We start with a 75-residue helical minibinder that has no settled position on its target, a Vibrio protein annotated as a flavodoxin. Every structure and outcome here is computed, so treat them as plausible predictions that no experiment has checked.

The target sequence: MNTKQLDCIDRKNRWLHDLVEVEFPTKESLEGRKLYFQRLEQLTYQEVDPDLLAKQELILSVDDIFRVDFHRLTVMYAILQSHHWVETREQELIVEYLSQIILTSDIDLYVGFKEGEPVGAAMICQDEETLLISDVITTNNLPLSQFVGDLIRKITSNKKLNKTVILES

The starting binder: GPELAARLLRLVFRMYGVSPRRMAEGERRLREAAADARTLEEVSAAFEEVARGFMTPEEAEEGLELFQIFYKSFN

The predicted pose of the binder on its target:
């Protein structure tokens, strides 16, 4: 990875770290951050071909994938992400941490729905040269690579993507 | 149980900007109001009763929906 790709990853991770750098963080939100970053240490970053991913059969239409912009979607995002952990206590700590997300202009969250149920989520951090896809989770009925392909179609529906695409997985 | 309900009330109140001191009072009141609550309906009624003292009626209605989503996910 080059310096600009590393800068995008570092900016996303710093933003995540700083979610609970507030005056009165709860003990649970600090524990949730610790669990979140322990999992993050086990992940890798790969450059992916967005055209190959977007050629796959459409599972979710662009109208079934929503950018998170209000409390209810933030809650659904946090609950989906908690399923990376098996223990109920750990899931509660992750929800405590991620429910504190305050949306910014350069980091977007997405939730995909199938038949009215949330079935996938991801985080997008980008600049002029890089698009980073991270925090990808799907339910058992939606393959991860197909959800990423549907997400790329949602993001690029109006123009060609002239950016390097990095997938955290 | 009343401990889970109080913790989830804290999550909801935080999303609506309720101060830490007022959150602690809300938690205490919900533990009392939900002490004998066993169903989602009973816990929801207790949450709604408590929340009306800490946020606007509109906020309390929206907050109840969030509370129910959380409660179903973890109970």
């Amino acid at each position: 990875m080059n310096t600009k790709q590393l800068d995008c990853i570092d900016r996303k991770n710093r933003w995540l770290h700083d979610l609970v750098e507030v005056e009165f963080p709860t003990k649970e939100s600090l524990e949730g951050r610790k669990l979140y970053f322990q999992r993050l240490e086990q992940l890798t970053y790969q450059e992916v071909d967005p055209d190959l991913l977007a050629k796959q059969e459409l599972i979710l239409s662009v109208d079934d994938i929503f950018r998170v912009d209000f409390h209810r979607l933030t809650v659904m995002y946090a609950i989906l992400q908690s399923h990376h952990w098996v223990e109920t206590r750990e899931q509660e700590l992750i929800v405590e941490y991620l429910s504190q997300i305050i949306l910014t202009s350069d980091i977007d969250l997405y939730v995909g729905f199938k038949e009215g149920e949330p079935v996938g989520a991801a985080m997008i951090c980008q600049d002029e040269e890089t698009l980073l896809i991270s925090d990808v989770i799907t339910t058992n009925n939606l393959p991860l690579s197909q959800f990423v392909g549907d997400l790329i179609r949602k993001i690029t529906s109006n123009k060609k993507l002239n950016k390097t695409v990095i997938l955290e997985s | 149980g009343p401990e889970l309900a109080a913790r989830l009330l804290r999550l909801v109140f935080r999303m609506y900007g309720v101060s830490p001191r007022r959150m602690a009072e809300g938690e205490r009141r919900l533990r009392e109001a939900a002490a004998d609550a066993r169903t989602l309906e009973e816990v929801s009624a207790a949450f709604e009763e408590v929340a009306r003292g800490f946020m606007t009626p509109e906020e309390a209605e929206e907050g109840l929906e969030l509370f129910q989503i959380f409660y179903k996910s973890f109970n």

Each variant is compared with the baseline, meaning the best design so far, and mutations are always in the binder.

We begin in helix 4 with I to V at position 69, which gives a poorer predicted binder. Valine keeps isoleucine's branching but is a carbon smaller. Neither design is placed reliably on the target, so contacts cannot tell us why.

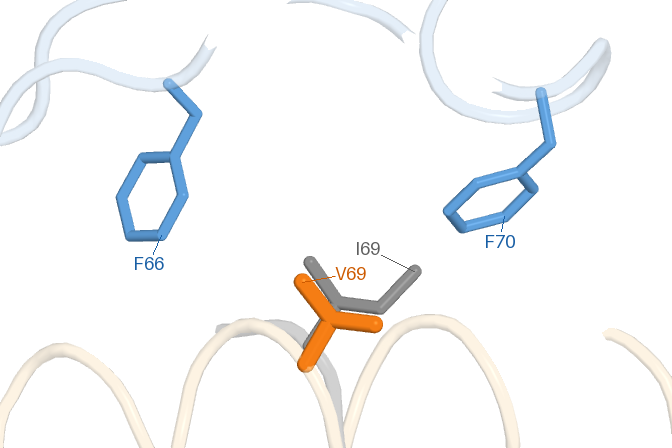
I to V at position 69, with the old binder laid onto the new pose, the old side chain gray, the new one orange, and target F66 and F70 blue. Each close-up shows one of several predicted models, with close polar atoms joined by dashes; some don't hold up in repeat predictions, and the text doesn't count them.

In the same helix, F to R at position 70 with F to V at position 74 is a predicted loss. Two aromatic rings give way to a charge and a small branched group. Losing nonpolar surface may matter, but the placement remains uncertain and we cannot separate the mutations.

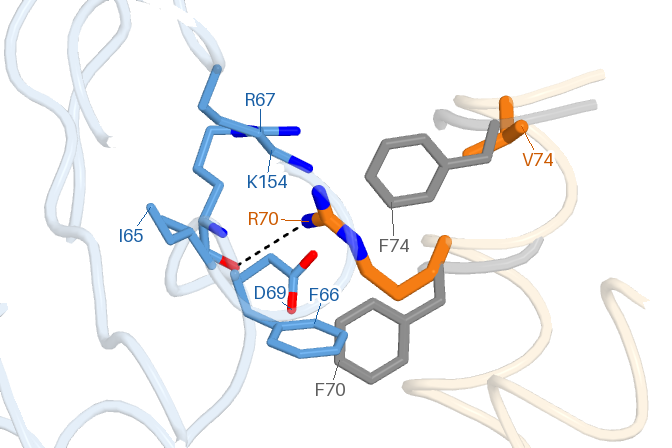
F to R at position 70 and F to V at position 74, the old binder laid onto the new pose, with target I65, F66, R67, D69 and K154.

Over in helix 1, R to K at position 7 with L to K at position 11 is expected to reduce affinity. One mutation preserves a positive charge and the other adds one. Again there is no dependable pose to interpret, and the starting design remains our baseline.

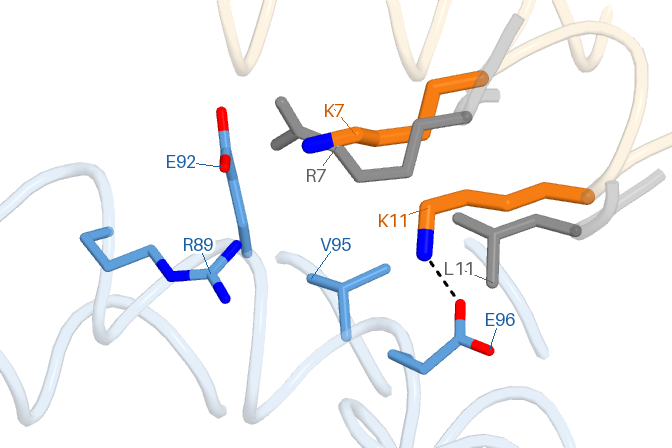
R to K at position 7 and L to K at position 11, with target R89, E92, V95 and E96.

Now take L to I at position 11, a large predicted gain. The binder adopts a definite pose, with I11 resting against target E96. These side chains are the same size, but isoleucine branches closer to the backbone, so the benefit probably comes from shape. This variant becomes the baseline.

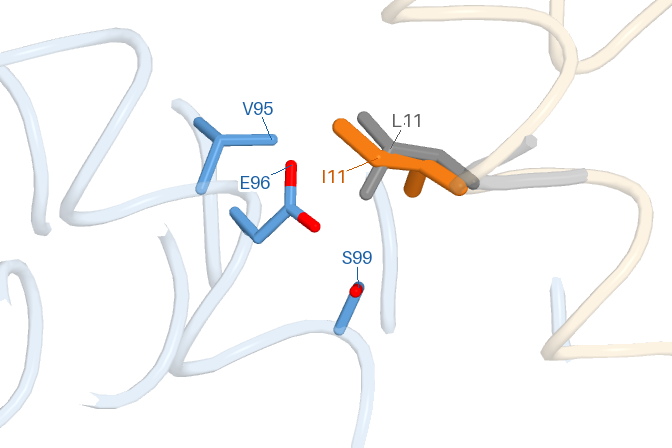
L to I at position 11, with target V95, E96 and S99.

With F to Y at position 74, the design is far less likely to bind, by the model. The phenylalanine lies against Q91, E92 and V95 on a target helix. Tyrosine keeps those neighbours, adds target I79 and forms a hydrogen bond to target S82. The contacts do not explain the loss, though partly burying a hydroxyl may cost more than that bond repays. We keep F74.

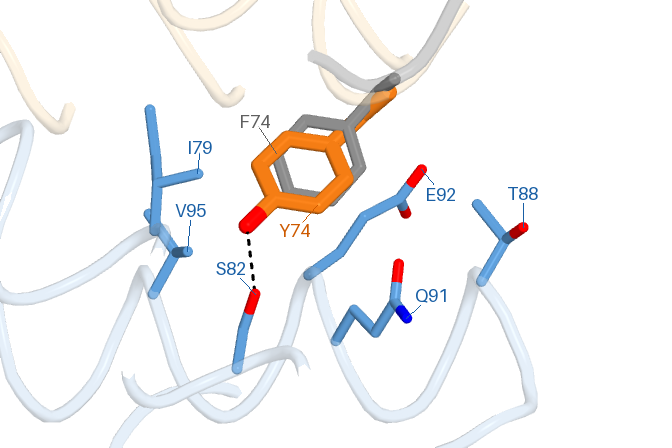
F to Y at position 74, with target I79, S82, Q91, E92 and V95.

Back in helix 1, R to S at position 14 makes a much poorer predicted binder. The arginine leans on target Q100, whereas the serine variant has no reliable placement. Serine is presumably too short to reach across, and it also gives up the charge.

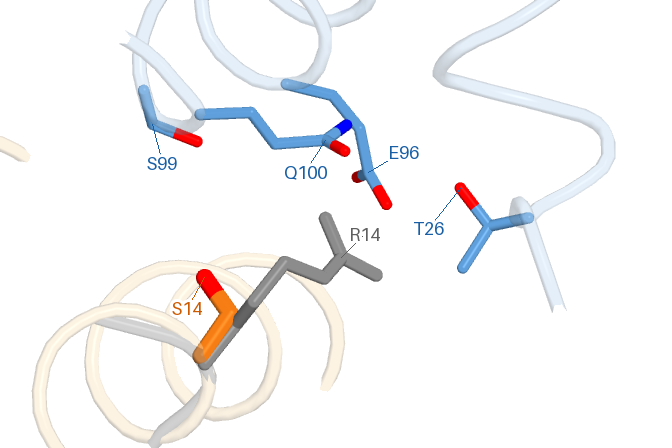
R to S at position 14, overlaid on the baseline pose, with target T26, E96, S99 and Q100.

F to L at position 70 is expected to enhance affinity greatly. Phenylalanine touches target V75, I79 and V95. Leucine keeps V75 and I79 while letting go of V95, and elsewhere binder R10 comes to rest against target E28. A smaller, still nonpolar side chain may let the whole binder seat better. We carry L70 forward alongside I11.

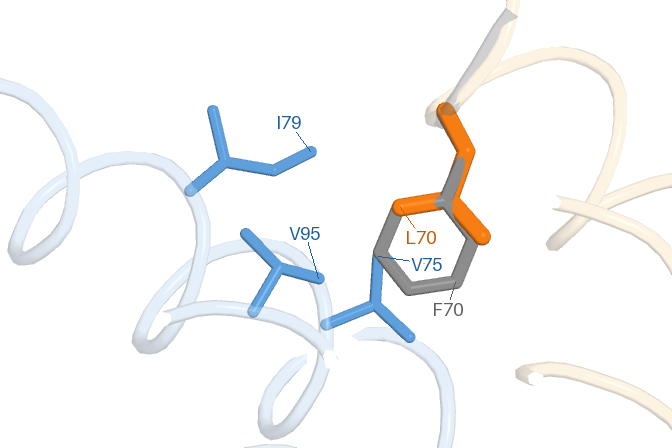
F to L at position 70, with target V75, I79 and V95.

Next comes I to K at position 11, a large predicted loss. Where isoleucine sits against target E96, lysine makes a salt bridge with it and a hydrogen bond to the backbone of target E92. Meanwhile, binder R10 loses its packing against target E28. The likely lesson is that a sheltered position can prefer a nonpolar group even beside an acid, because stripping water from a charge is costly.

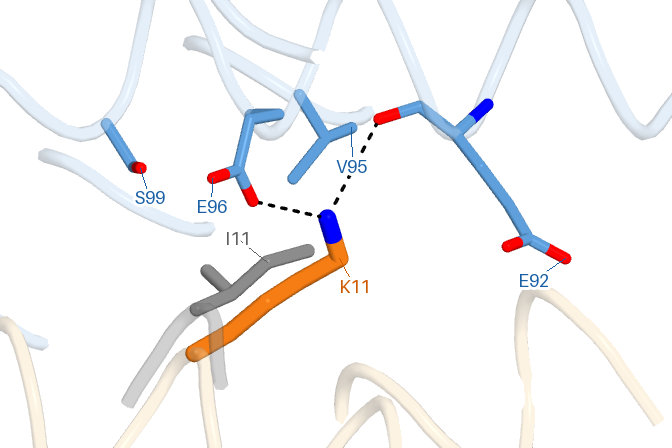
I to K at position 11, with target E92, V95, E96 and S99.

Combining M to V at position 23, in helix 2, with V to A at position 43, in helix 3, yields a better predicted binder. Neither position keeps a consistent contact with the target, before or after. The effect may come through the packing of the binder's own helices, and we cannot assign it to either mutation. Both join the baseline.

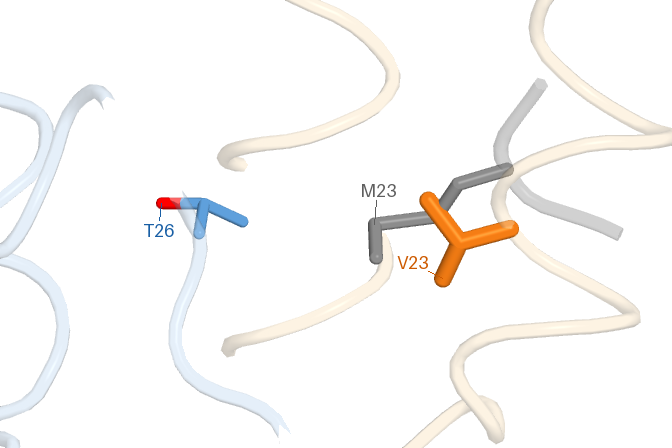
M to V at position 23, with target T26.

R to Y at position 10 with F to T at position 74 is expected to reduce affinity sharply. Binder R10 forms salt bridges with target E28 and E96, while tyrosine simply lies against target T26 and E96. Threonine only grazes target E92, giving up the ring's broad contact. Binder R7 also swings from target E92 to E28 and E96, and binder R14 leaves target T26. Either mutation, or both, could be responsible.

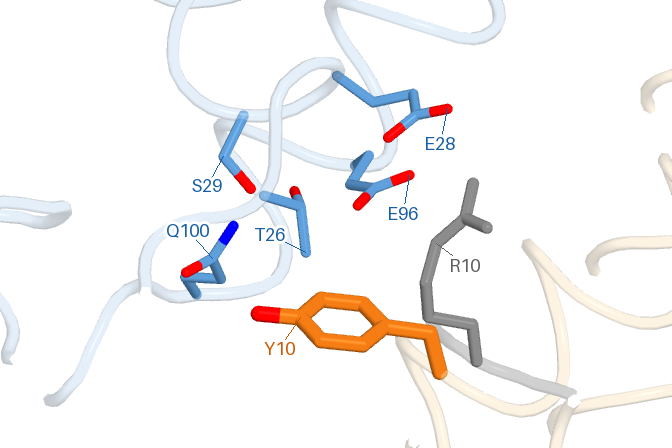
R to Y at position 10, with target T26, E28, S29, E96 and Q100.

In helix 4, E to Q at position 65 leaves predicted binding about the same. Glutamate's salt bridge with target R72 becomes a glancing touch from glutamine, which suggests that this charge pair adds little. The baseline keeps E65.

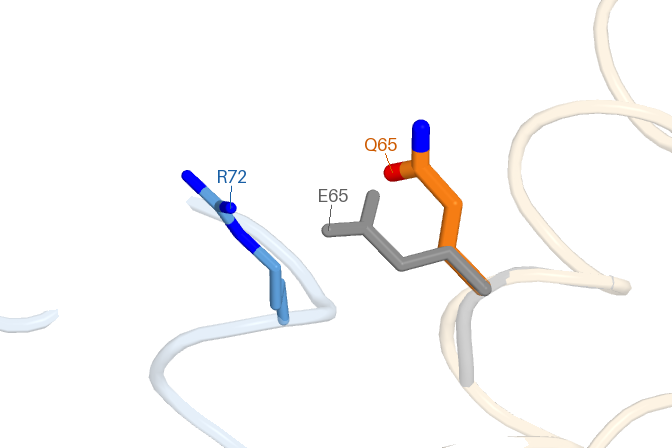
E to Q at position 65, with target R72.

Pair L to K at position 66 with F to Y at position 74, and we get a much poorer predicted binder. In the baseline, L66 nestles against target H71, R72 and V75, while F74 covers target Q91, E92 and V95. With both made more polar, the binder has no clear pose, though this variant cannot apportion the damage.

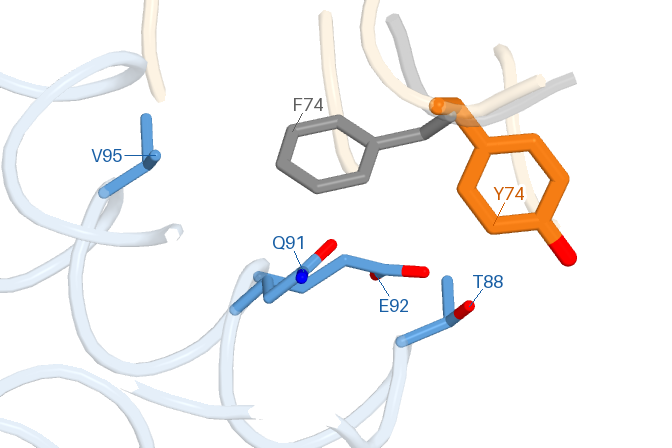
F to Y at position 74, overlaid on the baseline pose, with target T88, Q91, E92 and V95.

On its own, L to K at position 66 brings a large predicted loss. The pose again becomes uncertain, so this mutation is enough to unsettle it. Lysine would put a positive charge near target R72 and take away leucine's fit against target V75, and both effects are probably unwelcome.

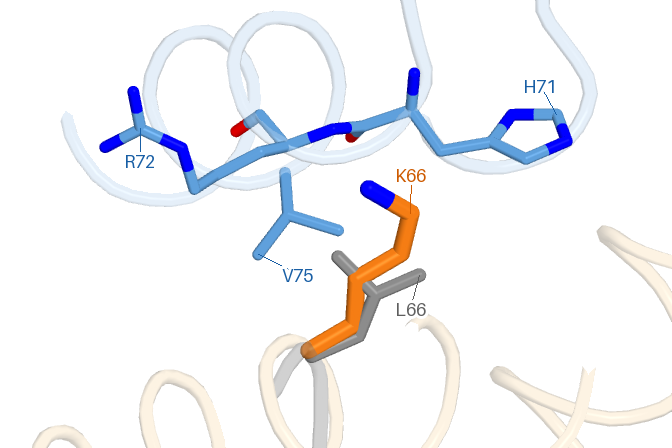
L to K at position 66, overlaid on the baseline pose, with target H71, R72 and V75.

Near the start of helix 1, L to Y at position 4 makes the design less likely to bind, by the model. Either side chain merely brushes target E92, but the variant loses the hydrogen bond from binder R14 to target Q100. The bulkier ring may act indirectly by shifting the helix.

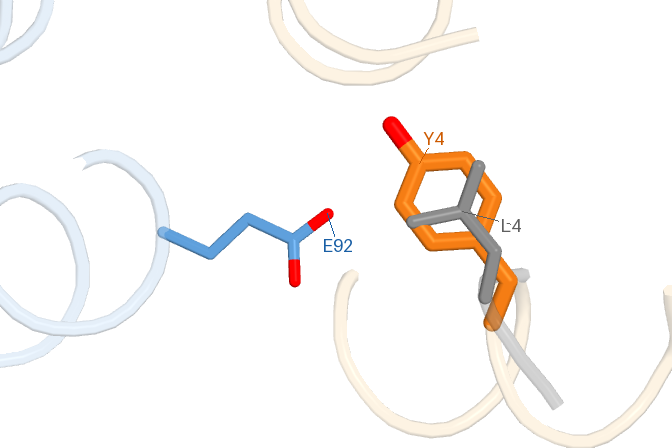
L to Y at position 4, with target E92.

R to L at position 10 with S to W at position 73, in helix 4, is expected to reduce affinity substantially. Leucine gives up the salt bridges to target E28 and E96 and hardly reaches the latter. Tryptophan keeps serine's contact with target I79 and adds packing and a hydrogen bond with target H83. The lost charge pairs may outweigh these additions, although tryptophan's bulk could also hurt.

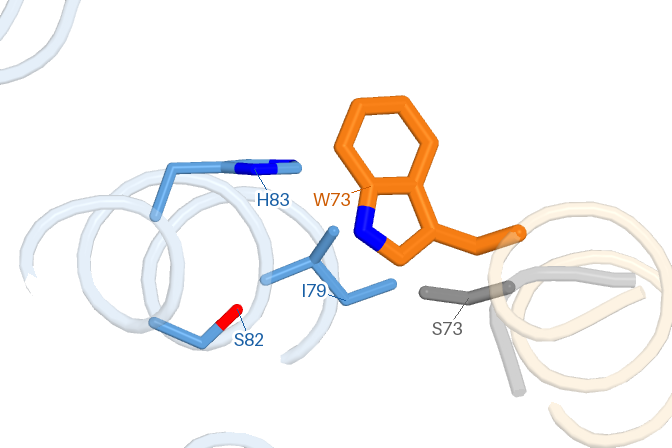
S to W at position 73, with target I79, S82 and H83.

The best design of the series therefore carries L to I at position 11, M to V at position 23, V to A at position 43 and F to L at position 70. It is a far better predicted binder than the start, with a confidently modelled interface.

Its sequence: GPELAARLLRIVFRMYGVSPRRVAEGERRLREAAADARTLEEASAAFEEVARGFMTPEEAEEGLELFQILYKSFN

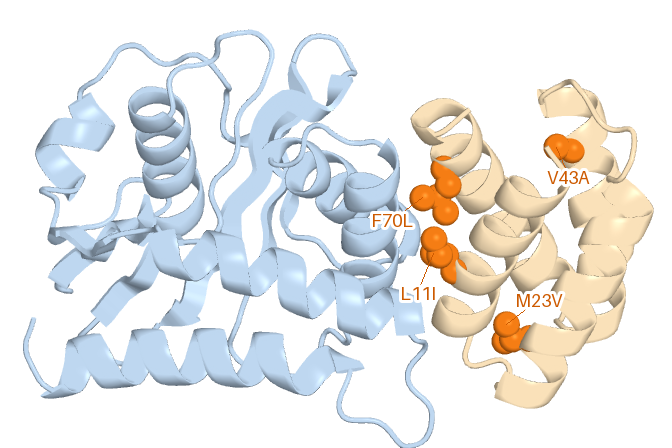
The final complex, with the target pale blue, the binder pale orange, and side chains that differ from the start as orange spheres.

So what does this target want? On binder helix 1, the predictions favor long, positive side chains around a nonpolar isoleucine at position 11. R7 pairs with target E92, despite the nearby positive charge of target R89. R10 pairs with target E28 and E96, although no variant isolates its contribution. R14 forms hydrogen bonds to target Q100 and the backbone of target F24. Binder M15 and Y16 pack around target H71, and binder P20 meets target F24, but alternatives there are untested.

On binder helix 4, the predictions favor nonpolar side chains of a particular fit: leucine at 66, isoleucine at 69 and leucine at 70 around target V75, and phenylalanine at 74 against target Q91, E92 and V95. Binder S73 adjoins target I79, and the charge at binder position 65 appears optional.

The predictions argue against lysine at binder positions 11 or 66, serine at 14, and tyrosine at 4 or 74. Above all, they favor keeping a well-fitted nonpolar side chain over trading it for an extra hydrogen bond or salt bridge.